The starting design is a 75-residue minibinder directed at a copper homeostasis protein from Cardiobacteriales.

Target: MKRLHLTTLSLALALAACSSTTTKPDNDIQEIYVQNPKNTISWTGTYQGITPCANCDGIATMIILKPNLEYQMRTRMLGIEEVDQKSEGTFAWQTNNTHIEILPEDGIPKIYRVNNDFIELTLPNGEQIPTNDPEQYRLYKTD

Starting design: MDKVIEKLDSYRVILEGRDLILFSVPWDDDDEVIYYFQDKELPGSKSKIKILKGVKKEDLKDPKGVLEVVRKALQ

The two are predicted to dock like this:
Amino acid sequence: MKRLHLTTLSLALALAACSSTTTKPDNDIQEIYVQNPKNTISWTGTYQGITPCANCDGIATMIILKPNLEYQMRTRMLGIEEVDQKSEGTFAWQTNNTHIEILPEDGIPKIYRVNNDFIELTLPNGEQIPTNDPEQYRLYKTD
Amino acid sequence: MDKVIEKLDSYRVILEGRDLILFSVPWDDDDEVIYYFQDKELPGSKSKIKILKGVKKEDLKDPKGVLEVVRKALQ
């Protein structure tokens, strides 16, 4: 009596291929977005940058995010404006815990994706602004 | 060839073949102009804005002064 167990356990070998990553990434371009910055990083502080402007040299932007969900913002269209545009108020986290909504006094909301060392301006729907250089839309934490 | 192009609120600087920008931002609430340095040649996530401390308007009165400020910012 021969019992033939030919259940070859041909498991799909997950090649745990050590896609361990040491293929030399171009680490100059590597971006990792934090999945839950609201709850996992220290997002309070001062963020600064120069964002694109179609009709000026750039928009200098400074945003202070406070622990109590208050913000202070200053902007200046470089080459055009001689005084800062200032606003302050409260900001709100979106339910995804990745984006914040800032509503300046002029009534145009700005949506930023929050990450470790920067916040990044997005489209109103929270999607990344189409560009070959997304760093143009980032405000970097300076403190 | 090193070159400085003065714009209204910035300097575009070619220094040793690098294309650089020095922004001069006179925020209303600050006593001094804040100078932001950007190296446009840095790829991706390394292209950060630096705030340059100790820079004064007189340091930037001619192209040689601008080049020196930017040269120090690269160090």

The binder lies against the target's strands and adjoining loops. Its Phe23 and Val25 cover the target's Leu78, its loop from Pro26 to Asp29 runs along the target's Arg76 and Asp84, and its Tyr36 meets the target's Gln48. All structures and binding effects described here are computed, not measured.

Each step is compared with the parent sequence, the best design up to that point. Substitutions are always in the binder.

## Step 1

Q: Does binding survive Tyr36→Glu with Ser45→Pro intact?

A: No, it is predicted to weaken, and the variant has no reliable placement. Strand residue Tyr36 packs against and hydrogen-bonds to the target's Gln48, which glutamate may do poorly. Ser45 has no steady contact, but proline could distort its loop, so either change may be responsible.

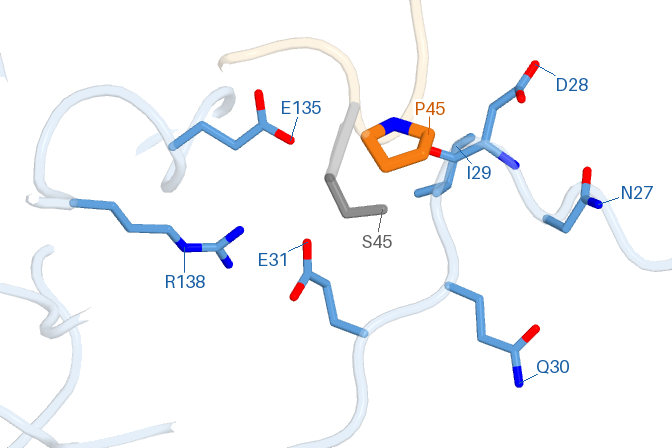
Ser45→Pro on the parent's pose near the target's Glu31, Glu135 and Arg138, with the old side chain gray, the new one orange and target residues blue. Each close-up shows one of several predicted models, with close polar atoms joined by dashes; the text follows the consensus of the predictions, so the two can differ.

## Step 2

Q: In short, what is the expected effect of Lys7→Leu?

A: It is expected to diminish binding. Lys7, on the first strand, only grazes the target's Asp57, yet with leucine the binder's position becomes uncertain. A positive charge may suit this acidic neighbour.

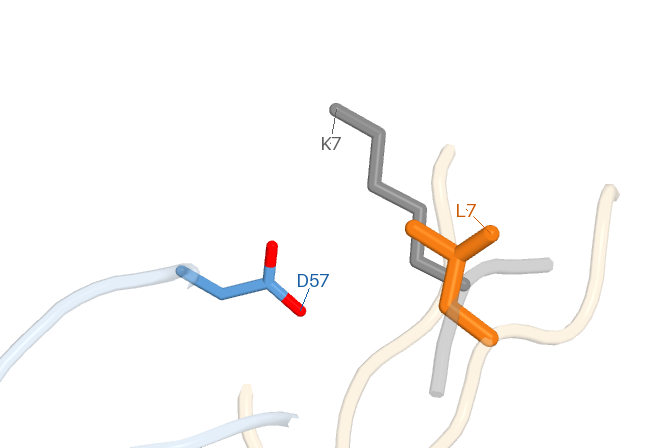
Lys7→Leu beside the target's Asp57.

## Step 3

Q: Is Ser47→Glu favourable or unfavourable for binding?

A: Neither; it looks neutral in the prediction, and the parent stays. Loop residue Ser47 brushes the target's Glu135, while glutamate finds no lasting partner. Some contacts elsewhere lapse, including binder Lys48 against the target's Tyr140, at no evident cost.

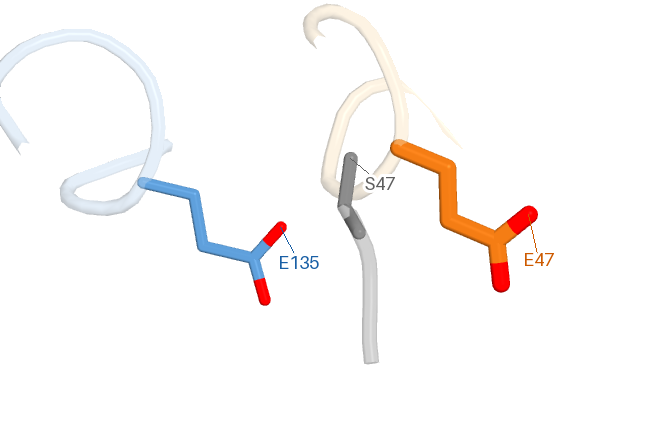
Ser47→Glu beside the target's Glu135.

## Step 4

Q: Should Lys7→Glu with Ser45→Glu go into affinity maturation?

A: No; the pair is predicted to undermine binding, and no dependable pose emerges. Glu7 could repel the target's Asp57, while Glu45 adds negative charge to a loop position with no steady contact. Their effects cannot be separated.

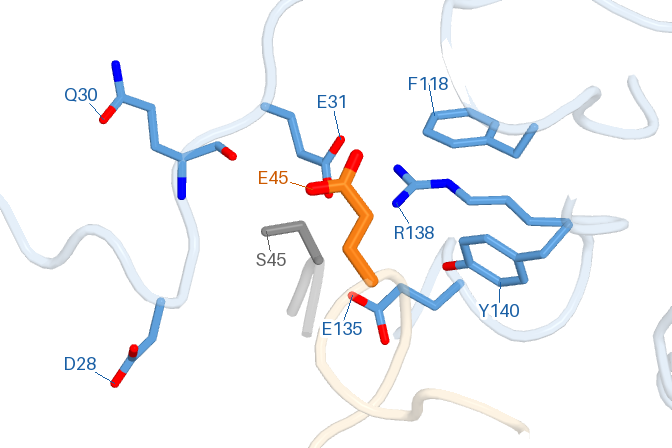
Ser45→Glu on the parent's pose, near the target's Glu31, Glu135 and Arg138.

## Step 5

Q: Will Asp9→Leu with Pro43→Thr let the binder engage the target more strongly?

A: No, less strongly, by prediction, and with an uncertain pose. Loop residue Asp9 rests on the target's Leu78 and hydrogen-bonds to the backbone of Gly79, a bond leucine's side chain cannot make. Pro43 has no steady contact, though replacing it might loosen its loop.

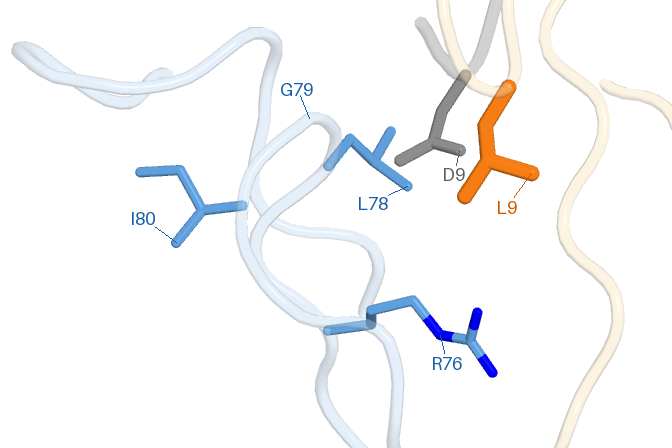
Asp9→Leu near the target's Arg76, Leu78 and Gly79.

## Step 6

Q: Does binding survive Leu8→Lys with Asp29→Phe intact?

A: Yes, and it is predicted to improve greatly. Both positions lie in loops. Lys8 keeps leucine's packing on the target's Gly79 and adds a salt bridge to Glu82. Phe29 trades aspartate's salt bridge with the target's Lys86 for packing on Met62 and Arg74, whose long side chains offer nonpolar surface. Either could help, and both enter the parent sequence.

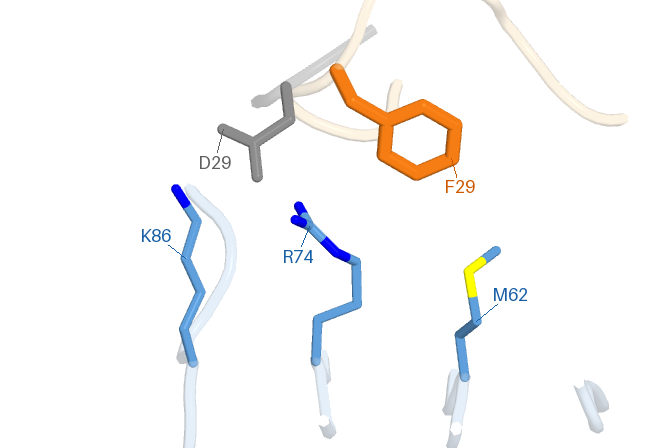
Asp29→Phe among the target's Met62, Arg74 and Lys86.

## Step 7

Q: Briefly, how should Lys7→Tyr with Phe29→Met affect binding?

A: It is expected to diminish binding sharply, leaving no trustworthy pose. In this parent, Lys7 forms a salt bridge with the target's Asp57, which tyrosine cannot replace. Flexible methionine may also fit the target's Met62 and Arg74 less snugly than phenylalanine.

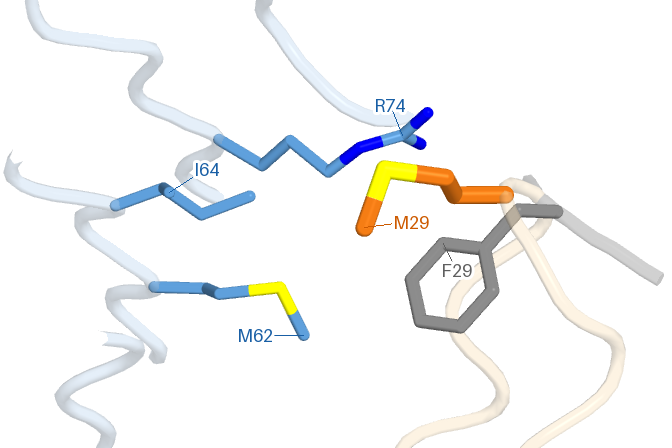
Phe29→Met near the target's Met62, Ile64 and Arg74.

## Step 8

Q: Is Lys8→Glu with Phe29→Tyr favourable or unfavourable?

A: Strongly unfavourable in the prediction, with the binder's placement in doubt. Glu8 puts a negative charge where lysine pairs with the target's Glu82. Tyr29 brings a hydroxyl to the packing against the target's Met62 and Arg74. Both could contribute.

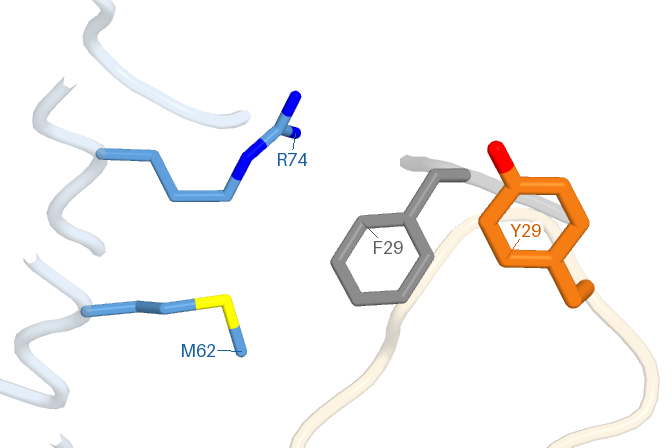
Phe29→Tyr on the parent's pose, beside the target's Met62 and Arg74.

## Step 9

Q: Does Phe23→Tyr belong in the affinity-maturation round?

A: Yes; it is predicted to boost binding and joins the parent sequence. Both rings pack from the third strand onto the target's Ile50 and Leu78. The hydroxyl gains no identified partner, so the contacts leave the improvement unexplained.

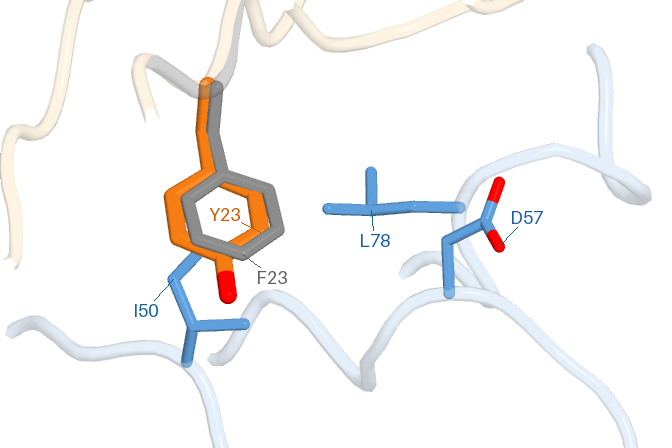
Phe23→Tyr near the target's Ile50, Asp57 and Leu78.

## Step 10

Q: Will Asp28→Tyr with Tyr36→Phe make the binder hold on more strongly?

A: No, far less strongly in the model, which settles on no reliable pose. Loop residue Asp28 forms a salt bridge with the target's Arg76 and hydrogen bonds with Asp84, despite the latter's like charge. Tyrosine removes the charge, while Phe36 lacks the hydroxyl for bonding to the target's Gln48.

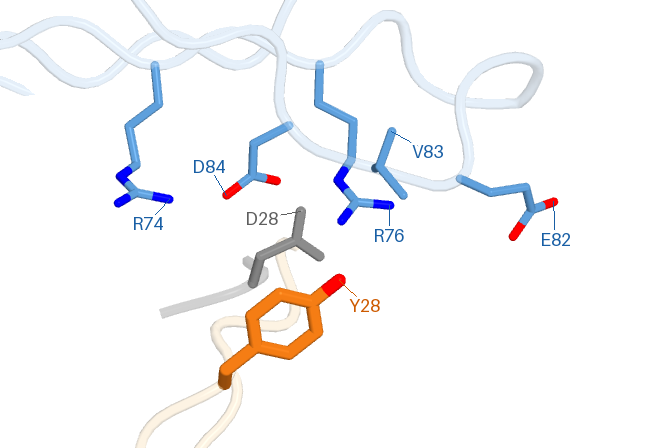
Asp28→Tyr on the parent's pose, near the target's Arg74, Arg76 and Asp84.

## Step 11

Q: Does binding survive Tyr36→Phe alone intact?

A: No, it is predicted to weaken greatly. The ring still packs on the target's Gln48 and Ile50, and now on Gly49, but its hydrogen bond is gone. Binder Trp27 bonds to that glutamine instead, and binder Asp28 switches from the target's Arg76 to Arg74. The hydroxyl probably helps keep the interface aligned.

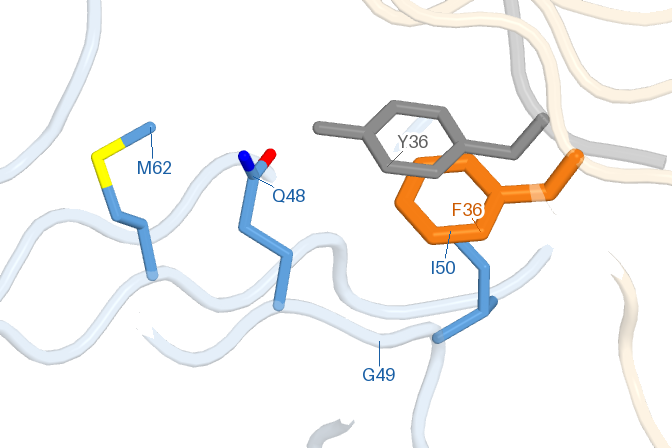
Tyr36→Phe against the target's Gln48, Gly49 and Ile50.

## Step 12

Q: What is expected of Lys8→Glu alone?

A: It is expected to diminish binding. Packing on the target's Gly79 remains, but the salt bridge to Glu82 becomes a meeting of like charges. This isolated change supports the inference that position 8 benefits from positive charge.

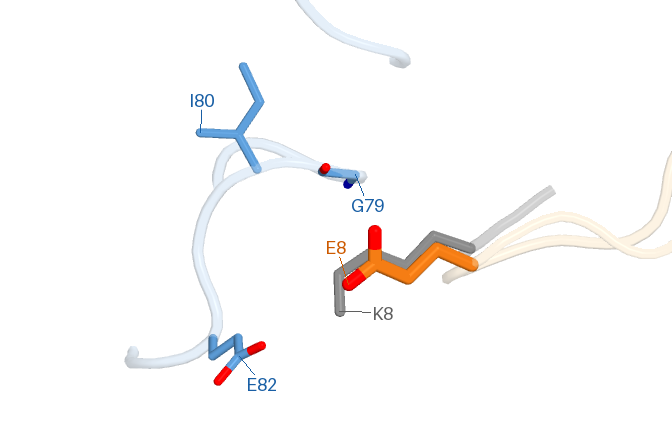
Lys8→Glu near the target's Gly79, Ile80 and Glu82.

## Step 13

Q: Is Lys48→Phe favourable or unfavourable for binding?

A: Strongly unfavourable, as modelled. In this parent, loop residue Lys48 pairs with the target's Asp117 and lies against Tyr140; phenylalanine holds neither contact. Binder Asp28 also loses its salt bridge to the target's Arg76, suggesting that the disturbance spreads.

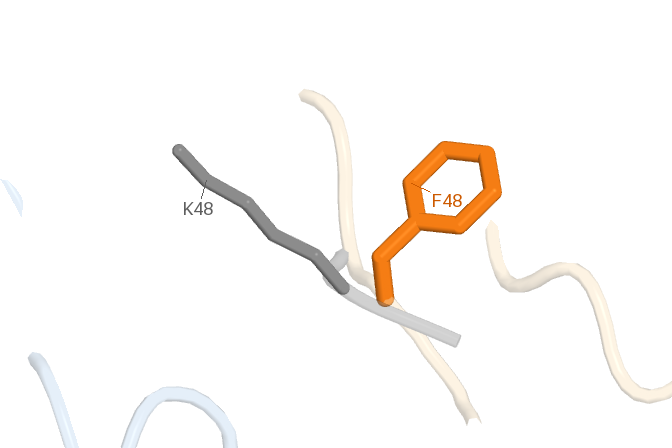
Lys48→Phe with the parent laid onto the variant's pose, and no target residue near enough to draw.

## Step 14

Q: Should Tyr23→Phe with Lys48→Glu go into affinity maturation?

A: No; together they seem to undermine predicted binding. Phe23 keeps its packing on the target's Ile50 and Leu78 but undoes the substitution of step 9. Glu48 still touches the target's Tyr140 but cannot pair with Asp117. The reversion alone might account for the decline.

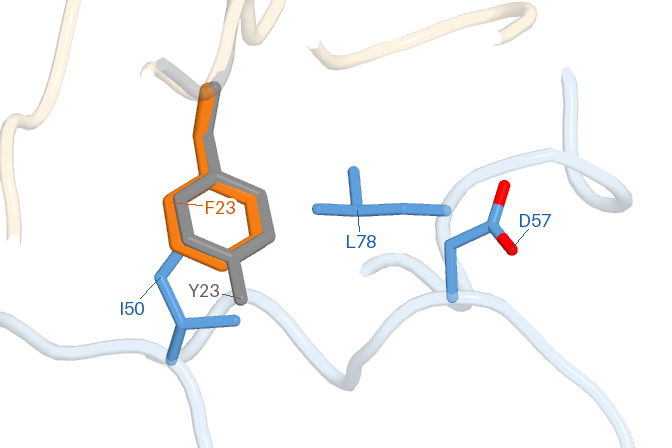
Tyr23→Phe near the target's Ile50, Asp57 and Leu78.

## Step 15

Q: Will Ile14→Thr with Tyr36→Phe let the binder engage more strongly?

A: No, much less strongly, according to the prediction. Strand position 14 has no steady target contact with either residue. Phe36 again loses the hydrogen bond to the target's Gln48, and binder Lys7 and Lys48 lose their salt bridges. Step 11 suggests that Phe36 is enough to explain the drop.

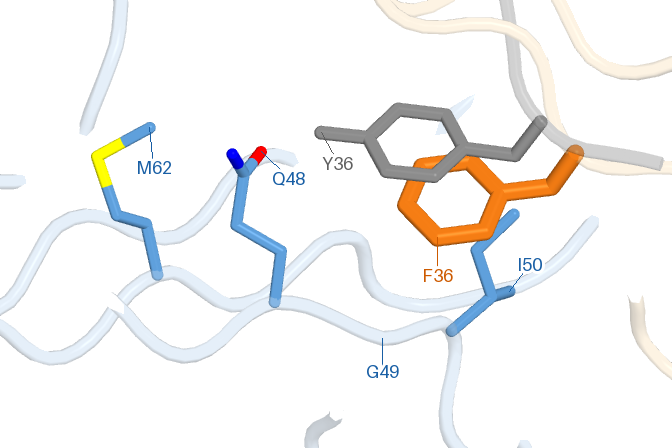
Tyr36→Phe near the target's Gln48, Ile50 and Met62.

## Step 16

Q: Does binding survive Asp28→Lys intact?

A: No, it is predicted to weaken severely. Aspartate's links to the target's Arg76, Val83 and Asp84 give way to glancing contact with Gln72 and Arg74, and binder Phe29 slips off the target's Met62. A long, positive side chain probably fits poorly beside two arginines.

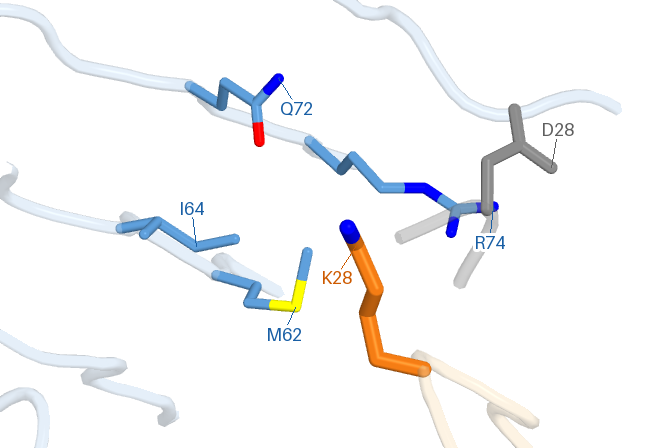
Asp28→Lys near the target's Met62, Gln72 and Arg74, with the parent laid onto the variant's pose.

## Step 17

Q: In short, what is the expected effect of Phe29→Leu with Leu42→Ala?

A: They are expected to enhance binding, and both enter the parent sequence. Leu29 preserves the packing on the target's Met62 and Arg74, while loop position 42 has no steady contact before or after. Binder Asp28 gains a backbone hydrogen bond to the target's Arg74, though it leaves Val83, and binder Lys48 loses its salt bridge. The smaller leucine may let the loop settle, but neither substitution is isolated.

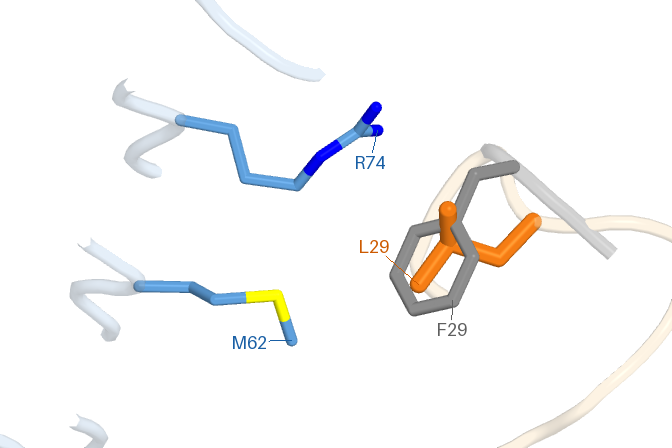
Phe29→Leu against the target's Met62 and Arg74.

## Step 18

Q: In this parent, is Asp28→Tyr with Tyr36→Phe favourable or unfavourable?

A: It is predicted to be strongly unfavourable, with no credible pose, as in step 10. The pair removes both the charge facing the target's Arg76 and the hydroxyl facing its Gln48, and the newer parent evidently cannot compensate.

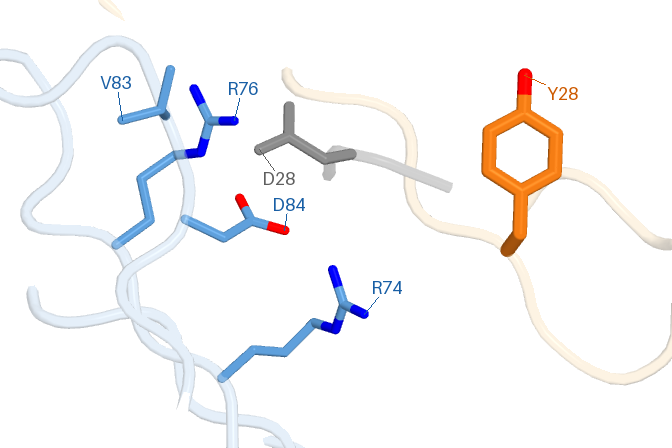
Asp28→Tyr on the parent's pose, among the target's Arg74, Arg76, Val83 and Asp84.

## Step 19

Q: Should Tyr36→Ala with Ile51→Val go into affinity maturation?

A: No; they are predicted to undermine binding badly. Ala36 gives up the target's Gln48 and only skims Ile50. On the fifth strand, Val51 packs on the target's Ile50 where isoleucine reaches Gln48 and Thr142. The binder shifts, and its residues 7 to 9 lose contacts with the target's Asp57, Gly79 and Leu78. Shrinking both side chains probably removes support for the parent's pose.

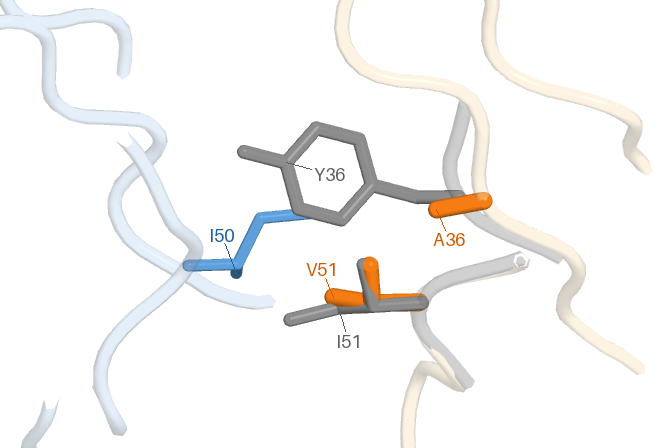
Tyr36→Ala and Ile51→Val near the target's Ile50, with the parent laid onto the variant's pose.

## What the target wants

The best design comes from step 17 and differs from the start by Leu8→Lys, Phe23→Tyr, Asp29→Leu and Leu42→Ala. It is predicted to bind far better, with a confidently modelled interface.

Final design: MDKVIEKKDSYRVILEGRDLILYSVPWDLDDEVIYYFQDKEAPGSKSKIKILKGVKKEDLKDPKGVLEVVRKALQ

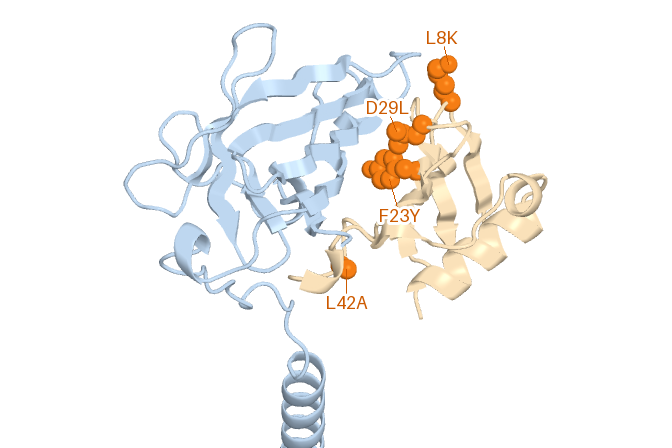
The final complex, with the target pale blue, the binder pale orange and side chains that differ from the start as orange spheres.

The predictions favour a nonpolar centre: binder Tyr23 and Val25 over the target's Leu78, and a hydrophobic residue at binder position 29, leucine in the best design, against the target's Met62 and Arg74. Binder Pro26 on the target's Arg76, and Trp27 across the target's residues 60–62, 74, 75 and 84, also carry the modelled interface, although neither they nor Val25 are varied.

Around this centre, the predictions favour specific polar partners. Binder Tyr36 offers a hydroxyl to the target's Gln48, binder Asp28 a negative charge to its Arg76, and binder Asp9 a hydrogen bond to its Gly79 backbone. Lysines at binder positions 7 and 8 complement the target's Asp57 and Glu82. Lysine is also preferred at binder position 48, beside the target's Tyr140, even though its salt bridge is absent from the final design.

The predictions argue against reversing the charge at binder positions 8 or 28, putting leucine at 7 or phenylalanine at 48, and removing the hydroxyl of Tyr36.